Interviewer: The target is 8-oxo-dGTP diphosphatase, with this sequence: MKTINVVAAIIVSEDRKIFATQRGYGDYKGWWEFPGGKIEEGESKEEALKREILEELACPISVDRFFDSIDYDYPKFHLHMDCFLCSLEGKEPSLVEHMSAKWLSVSELDDVKWLEADLSIIEKLKREH

The starting minibinder is: QMVDIERVLREARGLSEEQKYEVHARLKAARASGRVSDDDFFRFFEANRDEVRRAVRAPLLAQ

Here is the predicted structure of the unmutated complex.
Amino acid sequence: MKTINVVAAIIVSEDRKIFATQRGYGDYKGWWEFPGGKIEEGESKEEALKREILEELACPISVDRFFDSIDYDYPKFHLHMDCFLCSLEGKEPSLVEHMSAKWLSVSELDDVKWLEADLSIIEKLKREH
Amino acid sequence: QMVDIERVLREARGLSEEQKYEVHARLKAARASGRVSDDDFFRFFEANRDEVRRAVRAPLLAQ
């Protein structure tokens, strides 16, 4: 089974809210996820994450620290996703390809329908406040 | 009033990356004002994804 390696940004605001994005097209259109994407040849995880967030949200980020990894089996491939805590670098996100987005406090994380692959990350966020 | 998405898609085929980014920006504004549907907006994005994504990041990277 083919493994797809992705990085995802858990972008945290100064008031400790978490940026969630709603997928705009393709498989799972309308479901909520952390923004991110595939690591390209020759990229570090940090480089891939900064590039993906520029492409998706048109804003620069700092990658603050590794949070957790997930492994999830889809019917045709295995997903390996590394999640990083991130901060905005002075510019607010602007949606390029997402249907919608929300800043959610930890108590609000269940207000949106997360992709199943992301649920372990959501549970860890709830445990760590 | 309503954006003719079929005409937009047809005319975009010959556009540069910068021009496709400009169309994307106009469609985004039109979506916010109800002049293009979500489905039609994302039809354009899917057809022009790589060009728009590259154009979004190019000014920020000083490419």

Designer: Every structure here, and every gain, loss or lack of change, is a computational estimate rather than a measurement.

Interviewer: The first round changes the binder's Phe42 to Tyr, Phe45 to Lys and Arg49 to Phe. What happens?

Designer: Phe42 lies against target Gly24, Tyr25, Glu97, His98 and Met99. Phe45 meets target Tyr25 and Glu97, and Arg49 hydrogen-bonds to that tyrosine. Computed binding goes down sharply, and no reliable pose emerges. Disturbing so much around Tyr25 may be the cause.

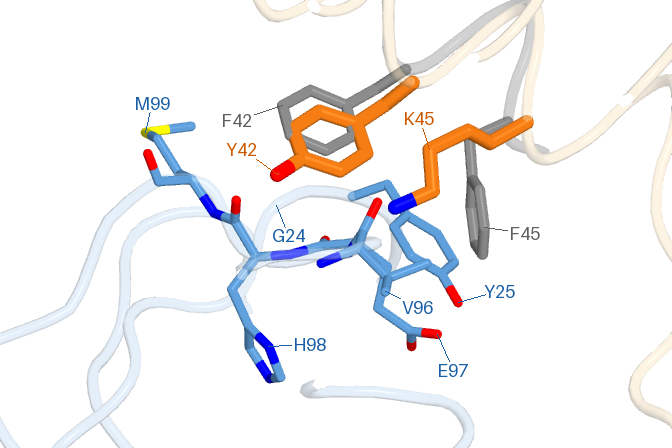
Binder Phe42 to Tyr and Phe45 to Lys, overlaid on the earlier pose near target Tyr25 and Glu97, with old side chains gray, new ones orange and target residues blue. Here and below, any dashes link polar atoms that lie close in one sampled model; only those that persist from model to model count as bonds in the text.

Interviewer: Back on the starting binder, what about Asp38 to Trp, Phe45 to Tyr and Arg53 to His?

Designer: Asp38 grazes target Met99, Phe45 covers Tyr25 and Glu97, and Arg53 forms salt bridges with target Glu52, Glu55, Glu56 and Glu97. The calculation strongly disfavors this set. Its placement is uncertain, but a short, mostly neutral histidine probably suits that acidic patch poorly.

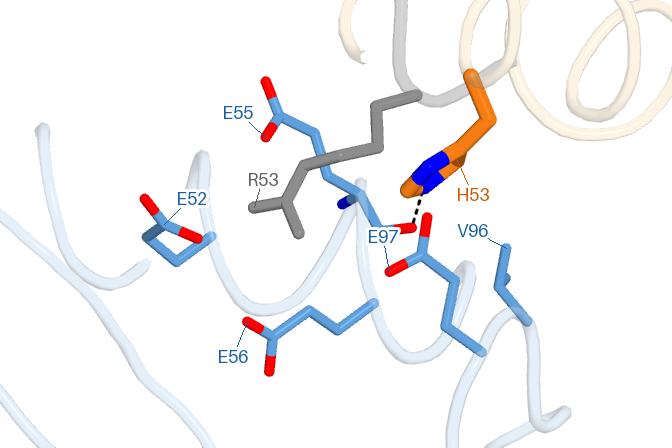
Binder Arg53 to His, near target Glu52, Glu55, Glu56 and Glu97.

Interviewer: And Ala12 to Phe, Phe45 to Ile and Leu60 to Met?

Designer: Ala12 has no lasting target contact, Phe45 touches target Tyr25 and Glu97, and Leu60 rests on target Leu54 and Ala58. These replacements are expected to enhance affinity, making this the current lead. Ile45 keeps the same partners, Met60 touches Leu54, and Phe12 stays off the interface. Binder Phe42 loses Glu97 and binder Leu61 loses Leu54, so the contacts don't explain the gain.

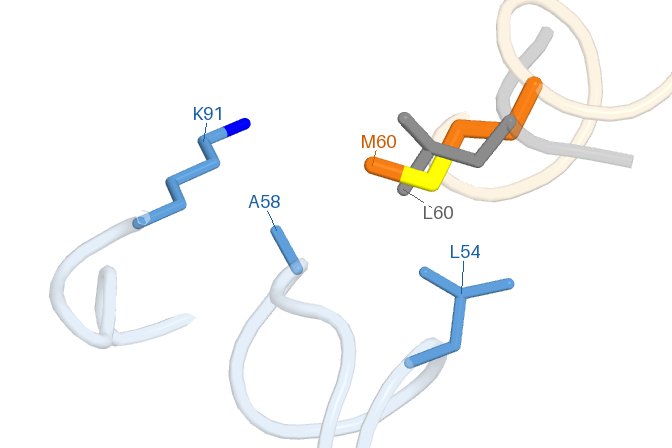
Binder Leu60 to Met, beside target Leu54 and Ala58.

Interviewer: From that lead, how do Phe42 to Leu, Val52 to Leu and Arg57 to Leu fare?

Designer: Phe42 spans target Gly24, Tyr25, His98 and Met99, while Val52 brushes target Val96. Arg57 leans on target Arg51 and pairs with Glu55. By the model, the variant is much less likely to bind and has no dependable pose. Losing both an aromatic face and a salt bridge could account for that.

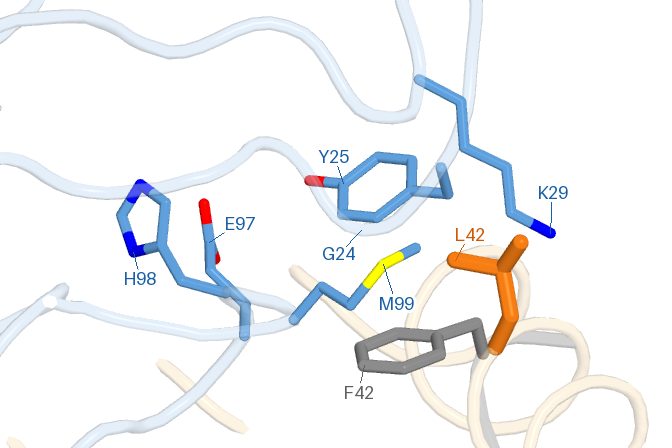
Binder Phe42 to Leu, overlaid on the earlier pose near target Tyr25 and His98.

Interviewer: What comes of Phe12 to Ala, Arg49 to Lys and Val56 to Ile?

Designer: Phe12 has no steady partner, Arg49 hydrogen-bonds to target Tyr25, and Val56 sits against target Ala58 and Val96. Computed binding goes down. Lys49 still touches Tyr25 but lacks the hydrogen bond, and Ile56 trades Ala58 for target Leu54. Lysine may lack the reach and geometry of arginine, though its effect isn't isolated.

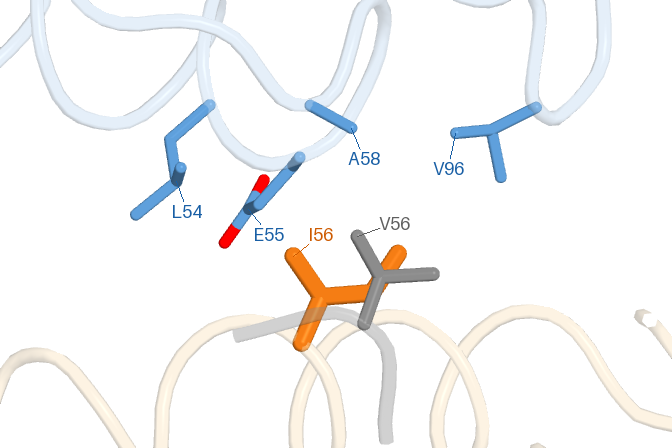
Binder Val56 to Ile, among target Leu54, Ala58 and Val96.

Interviewer: Next come Leu15 to Ala, Gln19 to Glu and Lys20 to Arg. Where are they?

Designer: Leu15 is in a binder loop and the others are in its second helix, all without steady target contact. The combination is computed to be favorable and joins the current lead. The new residues don't engage the target either, so any benefit may come through the binder's own fold.

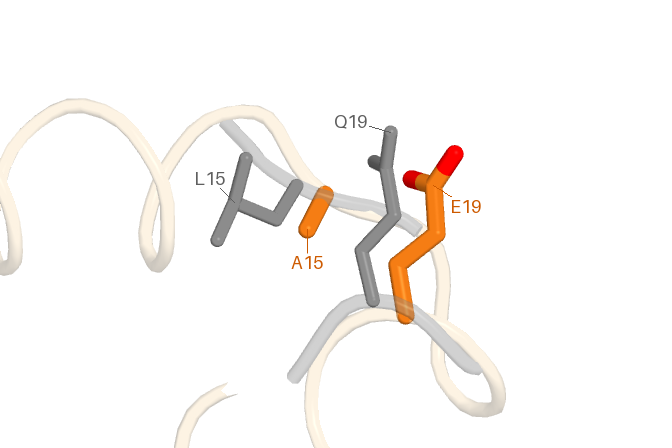
Binder Leu15 to Ala and Gln19 to Glu, with no target residue close enough to draw.

Interviewer: What about Lys28 to Ser with Phe42 to Gly?

Designer: Lys28 hydrogen-bonds to target Ser94 and the Leu95 backbone, and Phe42 bridges the target loops carrying Tyr25 and His98. This pair is expected to reduce affinity greatly. Ser28 only skims Leu95, and Gly42 hardly reaches Gly24 and Tyr25. Binder Arg31 gains a hydrogen bond to the His98 backbone and binder Asp38 settles against target Met99, but these apparently cannot make up for removing two large side chains.

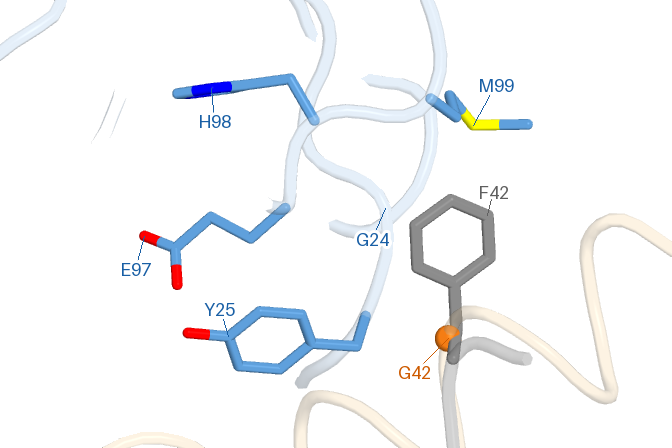
Binder Phe42 to Gly, near target Gly24, Tyr25 and His98.

Interviewer: Suppose instead it's Lys28 to Ile, Phe42 to Thr and Arg53 to Lys?

Designer: Lys28 holds target Ser94 and Leu95, Phe42 covers Tyr25 and His98, and Arg53 engages the target's glutamates. The result is computed to be highly unfavorable, with no trustworthy pose. Isoleucine's side chain cannot donate hydrogen bonds and threonine offers little packing surface, so both may contribute.

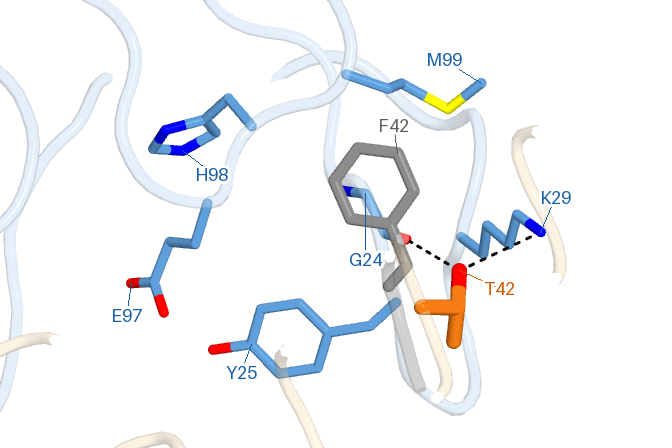
Binder Phe42 to Thr, near target Tyr25, His98 and Met99.

Interviewer: And Lys28 to Ile with Arg31 to Thr and Phe42 to Tyr?

Designer: Lys28 and Arg31 hydrogen-bond to the target backbone at Leu95 and Met99 respectively, and Phe42 also touches Met99. Computed binding falls steeply, leaving the pose unresolved. The long donors may be needed to reach that backbone. Tyrosine at 42 again comes with other replacements, so its own effect is unknown.

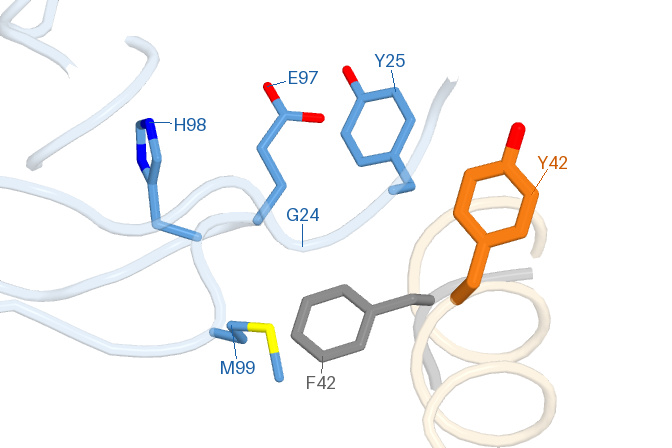
Binder Phe42 to Tyr, near target Gly24, Tyr25 and Met99.

Interviewer: How does the model treat Arg31 to Ile, Phe42 to Gln and Ile45 to Ala?

Designer: Arg31 bonds to the backbone of target Met99, while Phe42 and Ile45 both press on target Tyr25. It finds this variant far less likely to bind and cannot place it reliably. A plausible cause is less nonpolar surface around Tyr25, together with a missing hydrogen-bond donor.

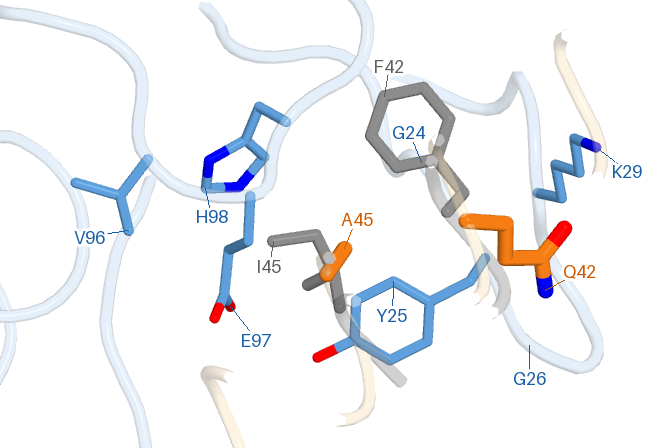
Binder Phe42 to Gln and Ile45 to Ala, overlaid on the earlier pose near target Tyr25 and Glu97.

Interviewer: The next round has Phe41 to His, Glu46 to Phe and Arg49 to Asn. What follows?

Designer: Phe41 just reaches target Val96, Glu46 lies against target Tyr25, and Arg49 hydrogen-bonds to Tyr25. The set is heavily disfavored by the calculation. Without a clear pose, I can only suggest that asparagine is too short for that bond, or that histidine unsettles the binder's own packing.

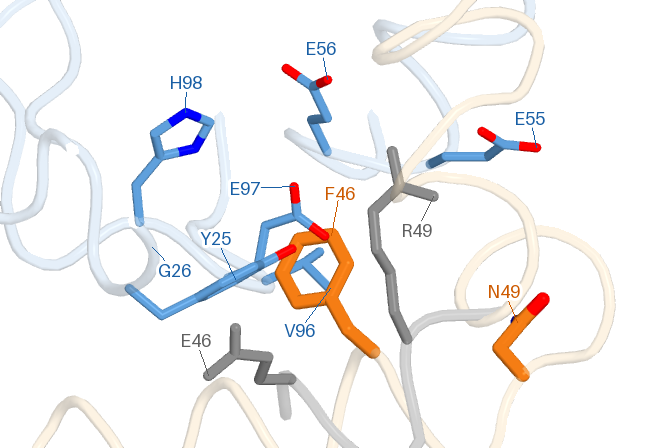
Binder Arg49 to Asn and Glu46 to Phe, overlaid on the earlier pose near target Tyr25 and Gly26.

Interviewer: What about Val52 to Arg, Val56 to Leu and Met60 to Trp?

Designer: Val52 lightly touches target Val96, Val56 nestles against Ala58 and Val96, and Met60 now meets both Leu54 and Ala58 on the target. These replacements are expected to reduce affinity substantially. No convincing pose is found. Each side chain grows, which may crowd this nonpolar patch.

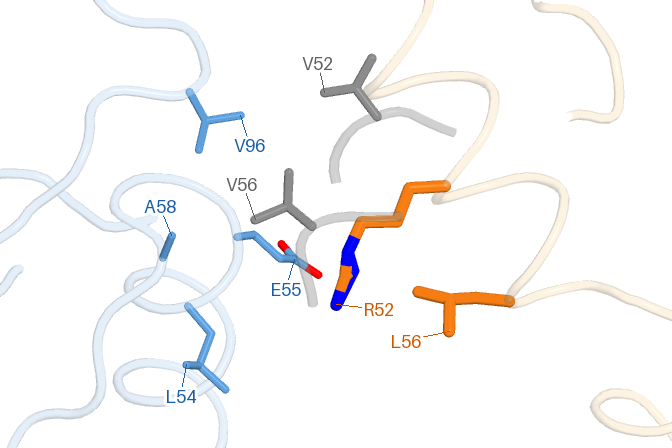
Binder Val52 to Arg and Val56 to Leu, overlaid on the earlier pose near target Ala58 and Val96.

Interviewer: And His24 to Trp with Met60 to Ala?

Designer: His24 rests on target Val96 and hydrogen-bonds to its backbone, while Met60 covers target Leu54 and Ala58. Computed binding goes far down, and the arrangement is uncertain. Tryptophan may not fit where histidine bonds, and alanine probably leaves Leu54 less covered.

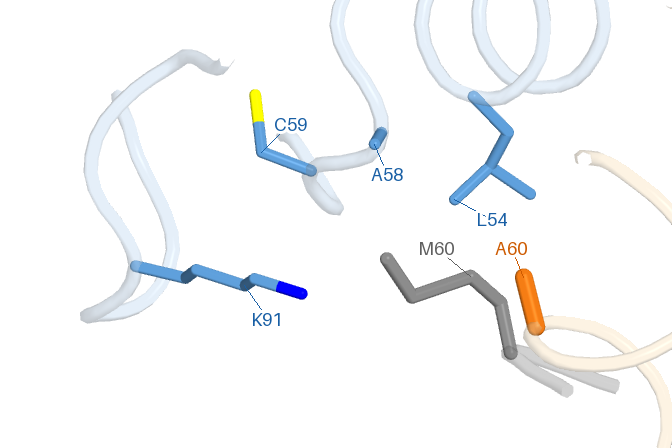
Binder Met60 to Ala, near target Leu54 and Ala58.

Interviewer: What do Val36 to Leu and Pro59 to Val do?

Designer: Val36 is in a binder loop and Pro59 in its third helix, neither in steady contact with the target. The calculation strongly favors the pair, and both enter the current lead. They remain off the interface, but binder Leu61 regains target Leu54. Proline lacks the backbone NH that a helix uses for hydrogen bonding, so removing it may steady this end, although Leu36 could also contribute.

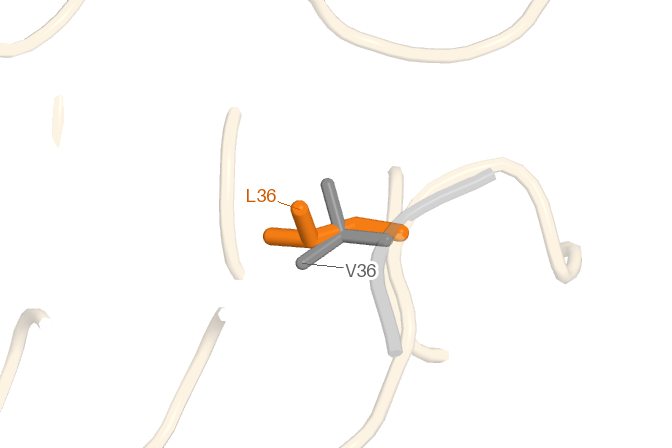
Binder Val36 to Leu, with no target residue close enough to draw.

Interviewer: Building on that, how about Lys28 to Tyr, Asp39 to Trp and Val56 to His?

Designer: Lys28 bonds to target Ser94 and Leu95, Asp39 forms a salt bridge with target Lys29, and Val56 touches target Ala58 and Val96. Binding becomes much less likely, by the model. Tyr28 merely leans on Leu95, Trp39 has no steady partner, and His56 keeps only Val96. Binder Arg49 also loses its hydrogen bond to target Tyr25. The rings seem poor substitutes for those polar links.

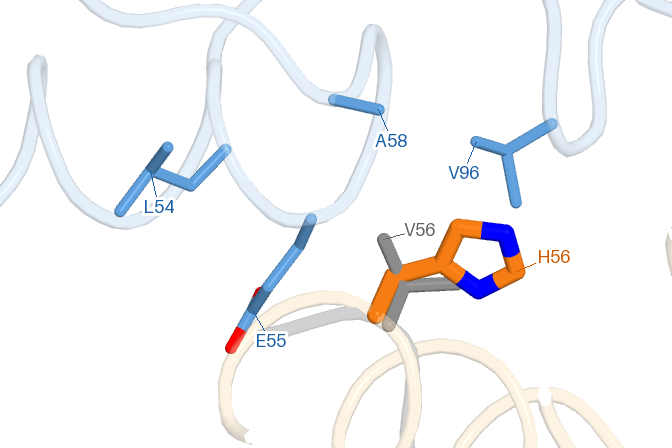
Binder Val56 to His, near target Ala58 and Val96.

Interviewer: And Arg31 to Phe with Arg53 to Lys?

Designer: Arg31 bonds to the target's Met99 backbone, and Arg53 pairs with its Glu52, Glu55, Glu56 and Glu97. This is computed to be unfavorable. Phe31 makes no lasting contact. Lys53 keeps those salt bridges except the one to Glu97, which binder Arg49 picks up, and target Lys29 switches from binder Asp39 to Asp38. Retaining the positive charge may limit the damage, but the two replacements can't be separated.

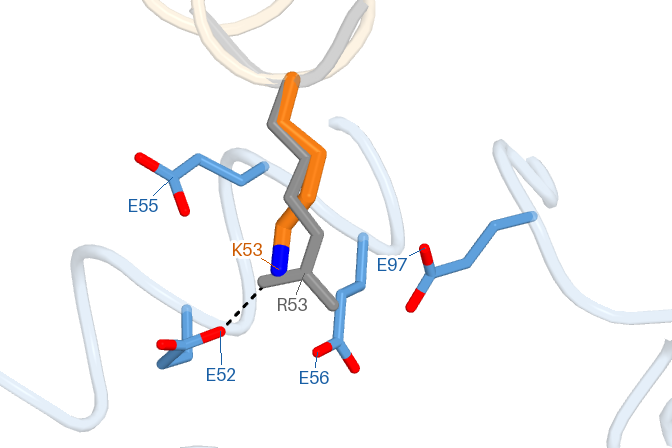
Binder Arg53 to Lys, among target Glu52, Glu55, Glu56 and Glu97.

Interviewer: What happens with Arg20 to Lys, Ile45 to Phe and Met60 to Val?

Designer: Arg20 is off the interface, Ile45 meets target Tyr25 and Glu97, and Met60 meets target Leu54 and Ala58. The set is expected to reduce affinity. Yet Phe45 and Val60 keep those partners, and Phe45 adds target Val96, so the contacts offer no explanation. Two of the replacements undo parts of earlier favored rounds, which may matter.

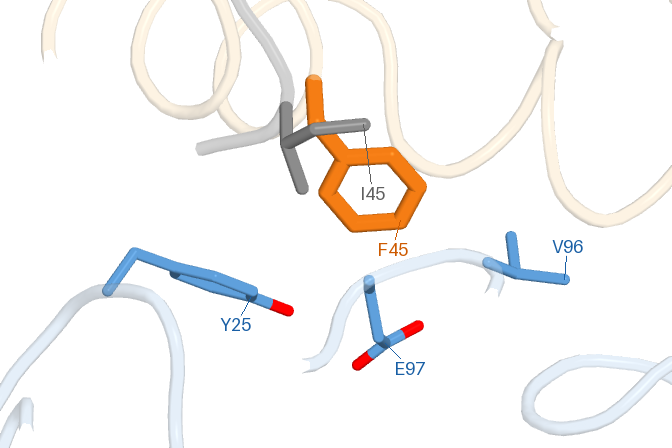
Binder Ile45 to Phe, near target Tyr25, Val96 and Glu97.

Interviewer: How about Glu46 to Phe, Arg53 to Gly and Val56 to Leu?

Designer: On the target, Glu46 touches Tyr25, Arg53 the glutamate cluster, and Val56 both Ala58 and Val96. Computed binding drops a long way. Phe46 stays on Tyr25, but Gly53 scarcely reaches Glu55 and Leu56 loses Ala58. Binder Ile45 also loses Tyr25. Binder Arg49 now pairs with target Glu56 and, like Phe42, touches Glu97, which probably cannot replace the salt bridges of Arg53. Glycine may weaken the helix too.

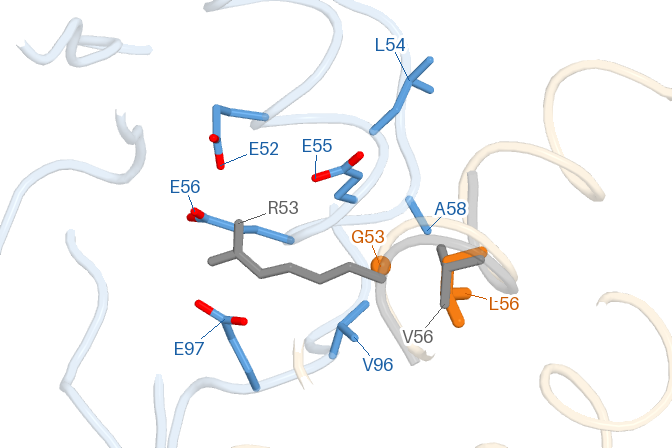
Binder Arg53 to Gly and Val56 to Leu, near target Glu55, Glu56 and Val96.

Interviewer: And Phe42 to Glu, Arg49 to Ala and Val56 to Ala?

Designer: Phe42 lies across target Gly24, Tyr25, His98 and Met99, Arg49 bonds to Tyr25, and Val56 contacts target Ala58 and Val96. The calculation strongly disfavors this variant and gives no secure pose. The alanines likely give up contact, and glutamate would put a negative charge near target Glu97.

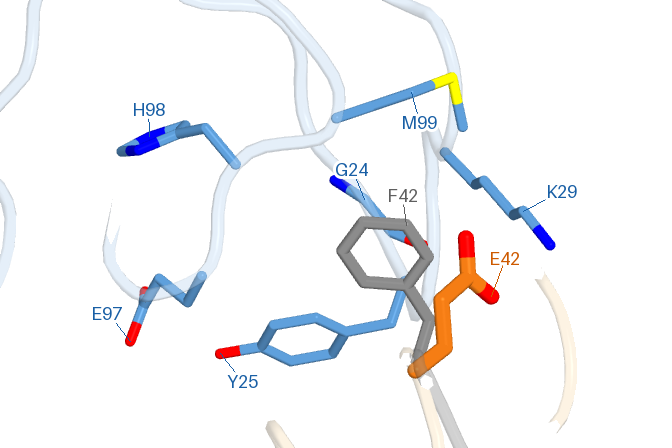
Binder Phe42 to Glu, overlaid on the earlier pose near target Tyr25 and Glu97.

Interviewer: Which design comes out best overall?

Designer: The current lead, which carries Ala12 to Phe, Leu15 to Ala, Gln19 to Glu, Lys20 to Arg, Val36 to Leu, Phe45 to Ile, Pro59 to Val and Leu60 to Met. By the model, it is far more likely to bind than the start, and its interface is confidently predicted. Its sequence is: QMVDIERVLREFRGASEEERYEVHARLKAARASGRLSDDDFFRFIEANRDEVRRAVRAVMLAQ

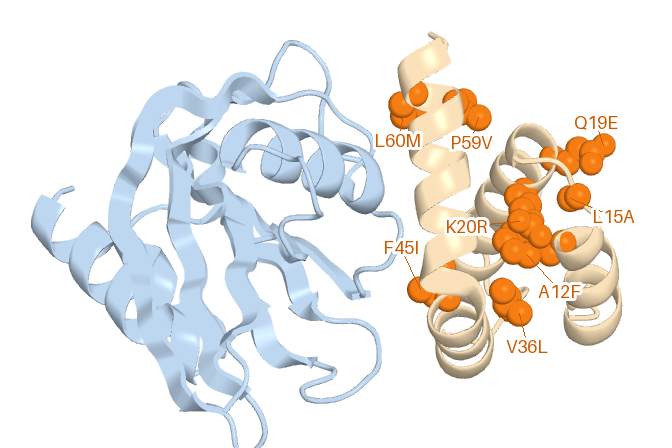
The whole final complex, with the target pale blue, the binder pale orange and side chains that differ from the start as orange spheres.

Interviewer: So what does this target want from a binder?

Designer: The predictions favor hydrogen-bond donors on the binder's second helix, with His24, Lys28 and Arg31 reaching the target backbone at Val96, Leu95 and Met99. On the third helix, they favor Phe42 between target Tyr25 and His98, with nonpolar Ile45, Glu46 and hydrogen-bonding Arg49 around Tyr25. Charges are complementary, with binder Asp39 facing target Lys29 and binder Arg53 facing the glutamate cluster. Further along, binder Arg57 lies against target Arg51 and Glu55, while compact Val56 and nonpolar Met60 and Leu61 cover the target's Leu54, Ala58 and Val96.

The calculation disfavors every combination that replaces Phe42, Arg49, Arg53 or Val56, or removes a second-helix donor, though no replacement appears alone. It argues against trading polar links for bulky rings or enlarging position 56. The favored rounds preserve those anchors, combining modest nonpolar swaps with changes away from the interface, including the removal of a helix proline.